# Substitutions in a minibinder against 6-phosphogluconate phosphatase

The target is 6-phosphogluconate phosphatase from *Microbulbifer*.

Target sequence: MFATQLVIFDCDGVLVDSETIVCRILAEEMNKLGMQTTAEELDEQFSGRPAKDCLLEIETRYGGPLPDNYFSNTERRIREAFHEELEPVVGIEDLLDHLLQLNLRSCVASSGSHDKMRLTLNRTGLYDYFDGRIFSVDDVGRGKPWPDLFLHAAQSMNVEPQHCLVVEDSIAGVKAAVAAGMPVVGFSNHPRRVGQLEEQGAIVVKDMLAVLDHL

Starting binder, the first template: MSVSEIVLEIFNKYYGPEEAEEIAKDVRRLAKDEEQFENTMAALRVLYMATGQFDLANLLERY

In silico complex, binder last:
Amino acid sequence: MFATQLVIFDCDGVLVDSETIVCRILAEEMNKLGMQTTAEELDEQFSGRPAKDCLLEIETRYGGPLPDNYFSNTERRIREAFHEELEPVVGIEDLLDHLLQLNLRSCVASSGSHDKMRLTLNRTGLYDYFDGRIFSVDDVGRGKPWPDLFLHAAQSMNVEPQHCLVVEDSIAGVKAAVAAGMPVVGFSNHPRRVGQLEEQGAIVVKDMLAVLDHL
Amino acid sequence: MSVSEIVLEIFNKYYGPEEAEEIAKDVRRLAKDEEQFENTMAALRVLYMATGQFDLANLLERY
């Protein structure tokens, strides 16, 4: 409807491929306990499900309660892997390069802290696309699903909400964009998550470059 | 004060009561006892990440 003047990106799952690392490490830790799974299976089976249902599935496969410190150890490995192995989401660099060619500005708006985004965006080589245009929930009083973060980003960039396009992969993020009066593109290839995002008002794409079709 | 109550107070600061109540259900499922706060929070962060709920996982990283 309105010409896009600003693209507002979520970070995890949109810019940086955090979920791939999480699913790999979780699968490896499950396999250490004999559960025989793969990162691909976990990604497919867990995406869009409540955390409680996923825990029950893991406990059922294991045959009972997980060992003490199982998740603390898993999380430690995930954090180490973010530092060492984190990659950009497939297609994001090409998208950002096209936005530059079109003279369209972009920014980041994330529930992550500024320190975490500096780490993950520098690790993936994406930081320089956004230098100085990175917004955190710590900058506002309320996080997603409230509109406050996206409105703060738009105001800081001096762009009206109707001229902002949000790129998100989460229900809370899509709700926040709609509440802010901003068009939103959801990014997911998981059928359950696609349906969840569409229900909240996103047009969902499975290929990051397809965002260009909605500018 | 229970782990569930602490998490509710944290999420009320950022989300509001309705969303905080849903998260409290997850805490109750994961908590084994109050001595296991770190393990419960780690479990929530890992499972929220694995289910694609990075917004929630990121907020819980502050603890």

All structures and binding effects here are computed predictions, not experimental measurements.

## R45E/L47Y

In binder helix 3, Arg45 forms a salt bridge with target Glu75 near the like-charged Arg79, while Leu47 rests against target Ala51, Leu55 and Phe71. Applied to this binder, R45E/L47Y is predicted to be detrimental to binding, and the template stands.

Binder Glu45 pairs with target Arg79 but now faces Glu75, trading one repulsion for another. Binder Tyr47 reaches target Cys54 and Ile58, where its hydroxyl may suit the nonpolar surroundings poorly. Either substitution could be responsible.

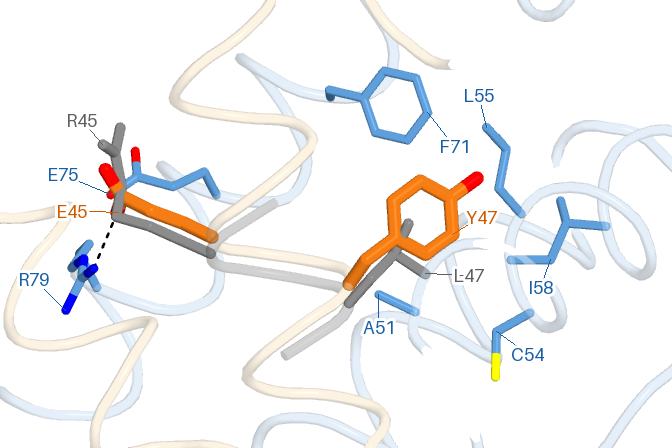
L47Y and R45E near target Leu55, Phe71, Glu75 and Arg79, with old side chains gray, new ones orange and target residues blue. Only one of the repeated predictions is pictured each time, with dashes for its possible hydrogen bonds; the discussion ignores those that don't recur across predictions.

## A50S/N58D/E61L

Binder Ala50 only grazes the target, Asn58 hydrogen-bonds to target Asp12 and Lys116, and binder Glu61 pairs with that lysine. The A50S/N58D/E61L mutant is predicted to bind about as well and is not kept.

Binder Leu61 gives up the salt bridge, but Asp58 takes it over, at the price of lying near target Asp12. Gains and losses plausibly cancel.

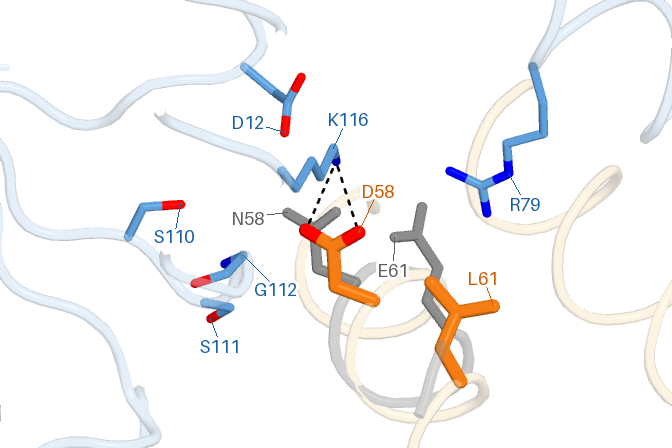
N58D and E61L with target Asp12, Arg79, Gly112 and Lys116.

## A50E/T51E/F54K

Next to the lightly engaged binder Ala50, Thr51 contacts target Phe46, Arg49 and Cys54. Binder Phe54 covers target Asp12, Ser18, Glu19 and Val22. By the model's reckoning, A50E/T51E/F54K is a weaker binder than the template.

Binder Lys54 gains salt bridges to target Glu19 and Asp169, but binder Glu50 presses on target Cys23 and Leu26, and binder Met49 loses target Ile78 and Phe82. Burying charge probably costs more than the ion pairs return.

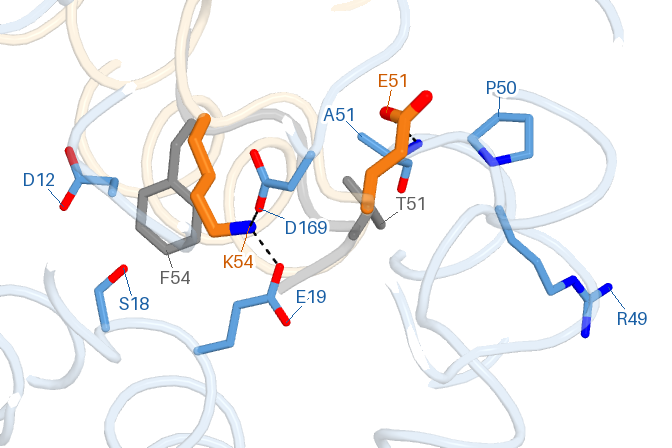
T51E and F54K with target Asp12, Glu19, Arg49 and Asp169.

## L47I/F54G/L59I

Binder Leu47 lies on the target's Leu55–Phe71 patch, binder Phe54 lies over target Glu19 and Val22, and binder Leu59 brushes target Val137. There is reason to expect that L47I/F54G/L59I makes binding neither stronger nor weaker, so the template is unchanged.

Binder Ile47 loses target Leu55, and binder Gly54 makes no lasting contact. The phenyl ring may be dispensable, or new hydrogen bonds from binder Asn39 to the target backbone may compensate.

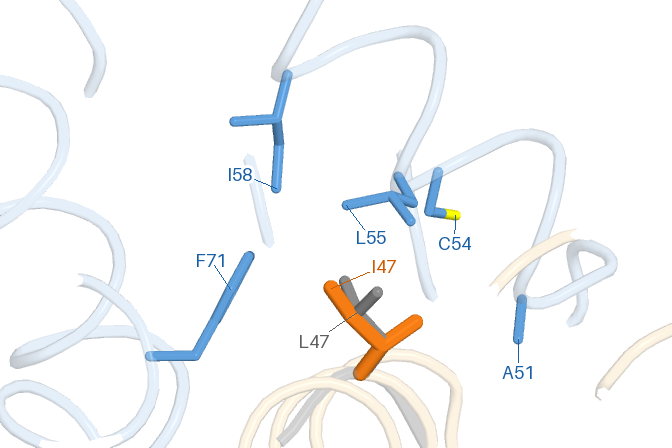
L47I with target Ala51, Leu55 and Phe71.

## R45K/D55M/R62Q

Binder Arg45, Asp55 and Arg62 form salt bridges with target Glu75, Lys144 and Asp138, respectively. The binder's aspartate also hydrogen-bonds to target Ser111 and Ser170. When introduced into this binder, R45K/D55M/R62Q impairs predicted binding.

These polar links all disappear. Binder Lys45 and Met55 merely touch the target, and Gln62 disengages. The combined loss likely explains the result, although its parts cannot be separated.

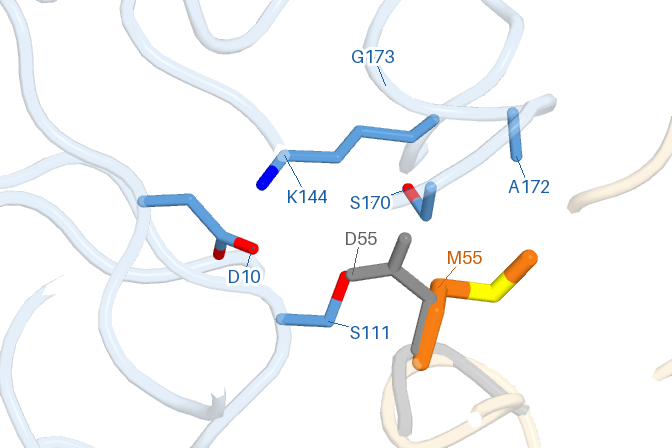
D55M with target Asp10, Ser111, Lys144 and Ser170.

## N12K/D26W

Asn12 in binder helix 1 has no stable target contact, and Asp26 in helix 2 skims target Ala51 and Lys52. N12K/D26W is predicted to benefit binding, and this mutant becomes the template.

Binder Trp26 settles against target Ala51, Lys52 and Leu55, while binder Lys12 stays unengaged. Covering nonpolar surface with the indole ring is the likelier cause, though neither substitution is tested alone.

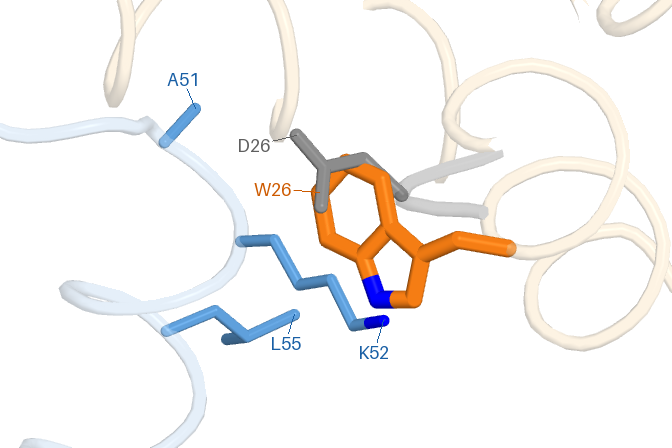
D26W with target Ala51, Lys52 and Leu55, the old binder overlaid on the new pose.

## F11L/W26E

Binder Phe11 makes no persistent contact, whereas Trp26 covers the patch around target Leu55. The F11L/W26E mutant is predicted to bind worse and is set aside.

Binder Glu26 touches only target Lys52, without a salt bridge, and binder Leu11 remains off the interface. This fits the idea that the patch favors a hydrophobic cover.

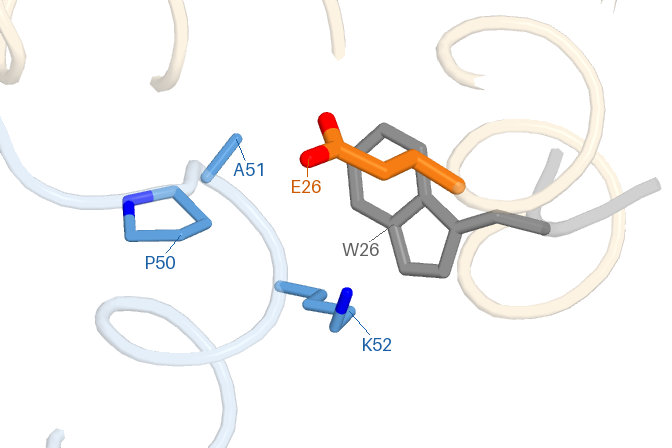
W26E with target Pro50, Ala51 and Lys52, the old binder overlaid on the new pose.

## V3A/T40V

Neither Val3 in binder helix 1 nor Thr40 in helix 3 consistently touches the target. By the model's reckoning, V3A/T40V is as good a binder as the template, which is retained.

The new side chains are equally unengaged, which probably explains their neutrality.

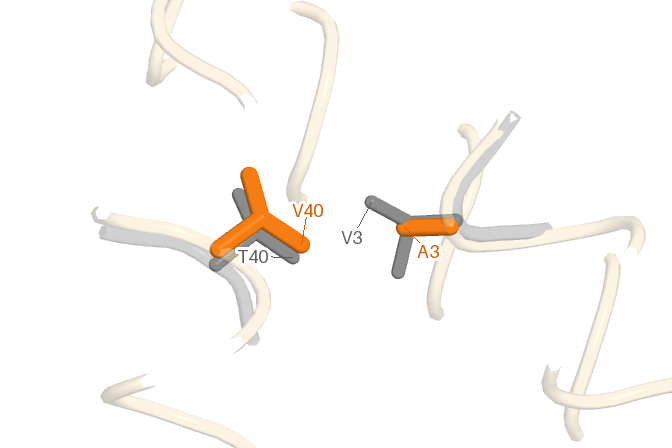
V3A and T40V, with no target residue near enough to draw.

## N39H/R45Y

Binder Asn39 hydrogen-bonds to target Ser72, and binder Arg45 pairs with Glu75 on the same target helix. There is reason to expect that N39H/R45Y makes binding much weaker.

The mutant cannot be placed reliably on the target, so its contacts are unknown. Replacing both polar anchors with rings may unseat helix 3.

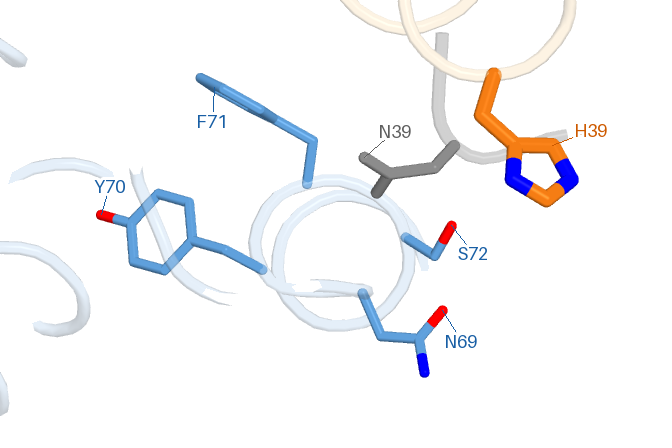
N39H overlaid on the earlier design's pose, with target Asn69, Tyr70, Phe71 and Ser72.

## T51Q/G52Q/F54P

Binder Thr51 sits against target Phe46 and Cys54. In the binder's next loop, Gly52 scarcely reaches the target, while Phe54 in helix 4 spans target Asp12, Ser18, Glu19 and Val22. Introducing T51Q/G52Q/F54P impairs modelled binding.

Binder Gln52 gains hydrogen bonds to target Asp43, Ser47 and His190, but binder Gln51 leaves the threonine's site and Pro54 retains only target Asp12. Lost packing and a more constrained backbone may outweigh the new bonds.

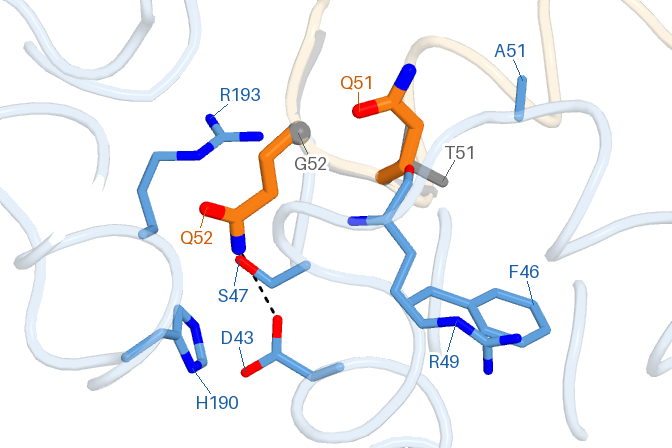
T51Q and G52Q with target Asp43, Phe46, Ser47, His190 and Arg193.

## V3A/F11L/Y14G

Binder Val3 and Phe11 lie off the interface, while the loop residue Tyr14 contacts target Lys144, Pro145 and Ala172. Applied to this binder, V3A/F11L/Y14G is predicted to be highly beneficial, and the mutant becomes the template.

Binder Gly14 releases the target and helix 1 moves in. Its Leu11 takes over target Ala51, Lys52 and Leu55 from binder Trp26, while its Val7 and Leu8 gain target Leu55 and Leu56, respectively. This broader hydrophobic contact probably underlies the gain. V3A and F11L each appear earlier in mutants with no advantage, so Y14G may permit the rearrangement, but it is not isolated.

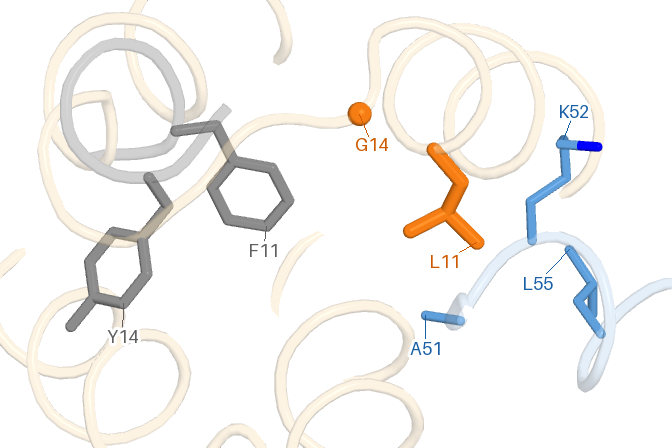
Y14G and F11L with target Ala51, Lys52 and Leu55, the old binder overlaid on the new pose.

## S4H/L11W/M49I

Binder Ser4 lightly touches target Glu59 and Pro65, binder Leu11 covers the target's Leu55 patch, and binder Met49 spans target Val22 and Ile78. The S4H/L11W/M49I mutant is predicted to bind worse.

Binder His4 hydrogen-bonds to target Glu59. Binder Trp11 keeps the leucine's partners, but Val7 and Leu8 lose their recently gained contacts, suggesting that the large ring props helix 1 away. Binder Ile49 also falls short of target Ile78.

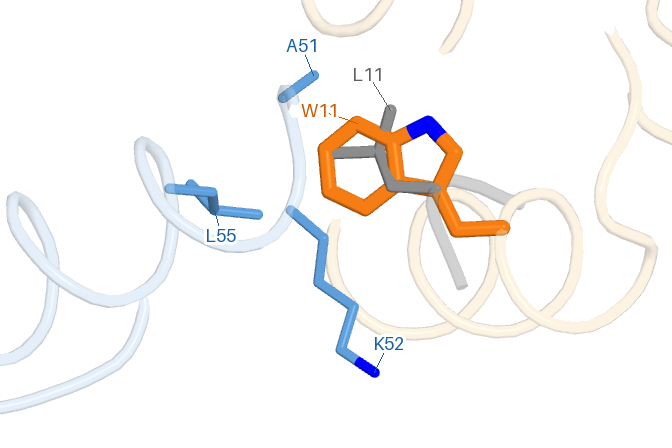
L11W with target Ala51, Lys52 and Leu55.

## A43V/M49A

Binder Ala43 abuts target Phe71, and binder Met49 bridges target Val22 and Ile78. The model rates A43V/M49A a weaker binder than the template.

Binder Val43 finds no additional partner, and Ala49 loses target Ile78, as isoleucine does. Methionine's reach seems useful, although crowding at position 43 could contribute.

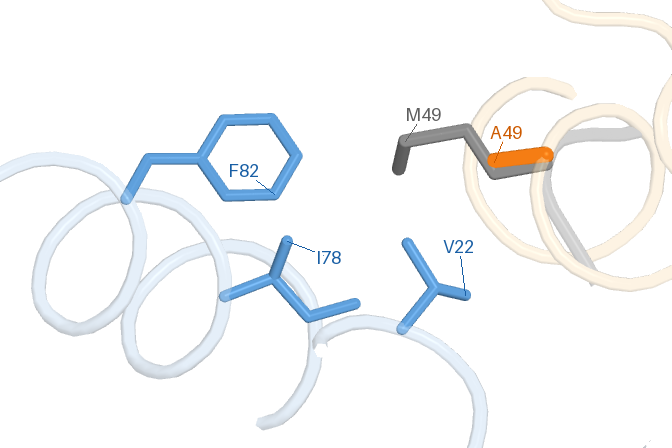
M49A with target Val22, Ile78 and Phe82.

## A43L/R45Y/N58D

Binder Ala43 and Arg45 engage target Phe71 and Glu75, while binder Asn58 hydrogen-bonds to target Asp12 and Lys116. There is reason to expect that A43L/R45Y/N58D weakens binding.

Binder Tyr45 lies along target Glu75, Ile78 and Arg79 without a salt bridge. Binder Asp58 again pairs with target Lys116 beside the repelling Asp12. Binder Leu43 reaches target Leu55, but binder Val46 and Leu47 lose packing, perhaps through crowding. Any of these changes could carry the cost.

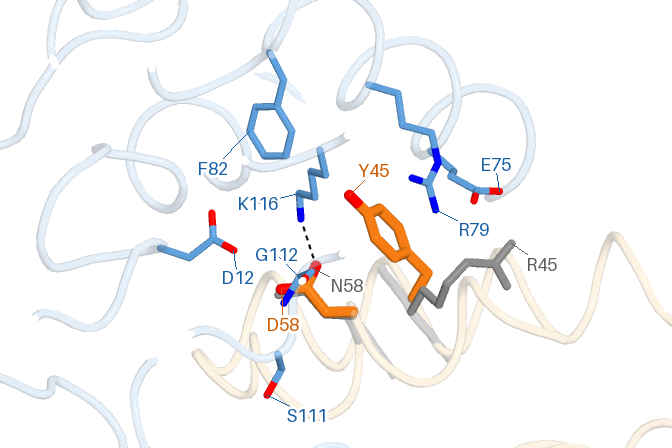
N58D and R45Y with target Asp12, Glu75, Arg79 and Lys116.

## L11K/L47E

Binder Leu11 and Leu47 converge on target Leu55 from different helices. When introduced into this binder, L11K/L47E impairs predicted binding, and the template stands.

Binder Lys11 forms a salt bridge with target Asp53, but binder Glu47 approaches the same acid. Both hydrogen-bond to the target backbone, which apparently fails to repay the lost hydrophobic burial.

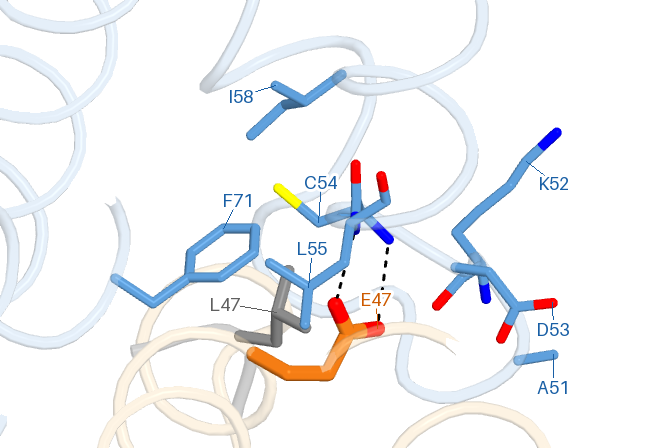
L47E with target Asp53, Cys54, Leu55 and Phe71.

## V3A/F11L/N12K/Y14G/D26W

The best design overall carries these substitutions and is predicted to bind far better than the starting binder, with a confidently modelled interface.

Final sequence: MSASEIVLEILKKGYGPEEAEEIAKWVRRLAKDEEQFENTMAALRVLYMATGQFDLANLLERY

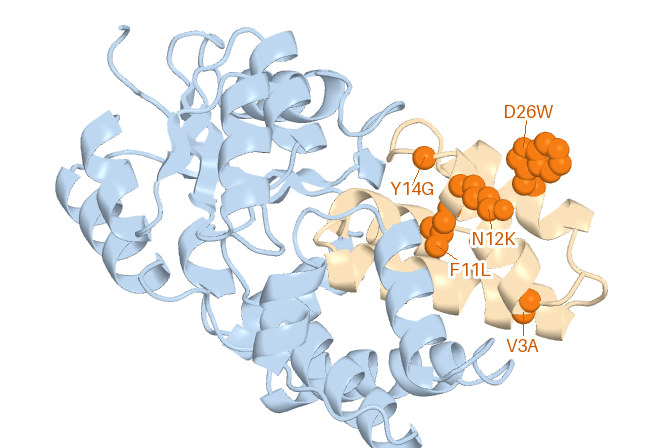
The final complex, with the target pale blue, the binder pale orange and side chains that differ from the start as orange spheres.

The predictions favor aliphatic side chains at binder positions 7, 8, 11 and 47 around target Leu55, together with glycine at 14. Along helix 3, they favor small Ala43 and nonpolar Val46 against target Phe71, a long methionine at 49 reaching target Ile78, and a compact threonine at 51.

The favored polar anchors are binder Asn39, Arg45, Asp55 and Asn58, facing target Ser72, Glu75, Lys144 and Asp12, respectively. Binder Phe54 and Glu61 also make contact but appear replaceable in some combinations.

Because the substitutions come in groups, these preferences remain inferences. The predictions argue against placing charge on the nonpolar patches, adding bulk at positions 11 and 43, putting rings at both 39 and 45, and giving up packing for extra hydrogen bonds.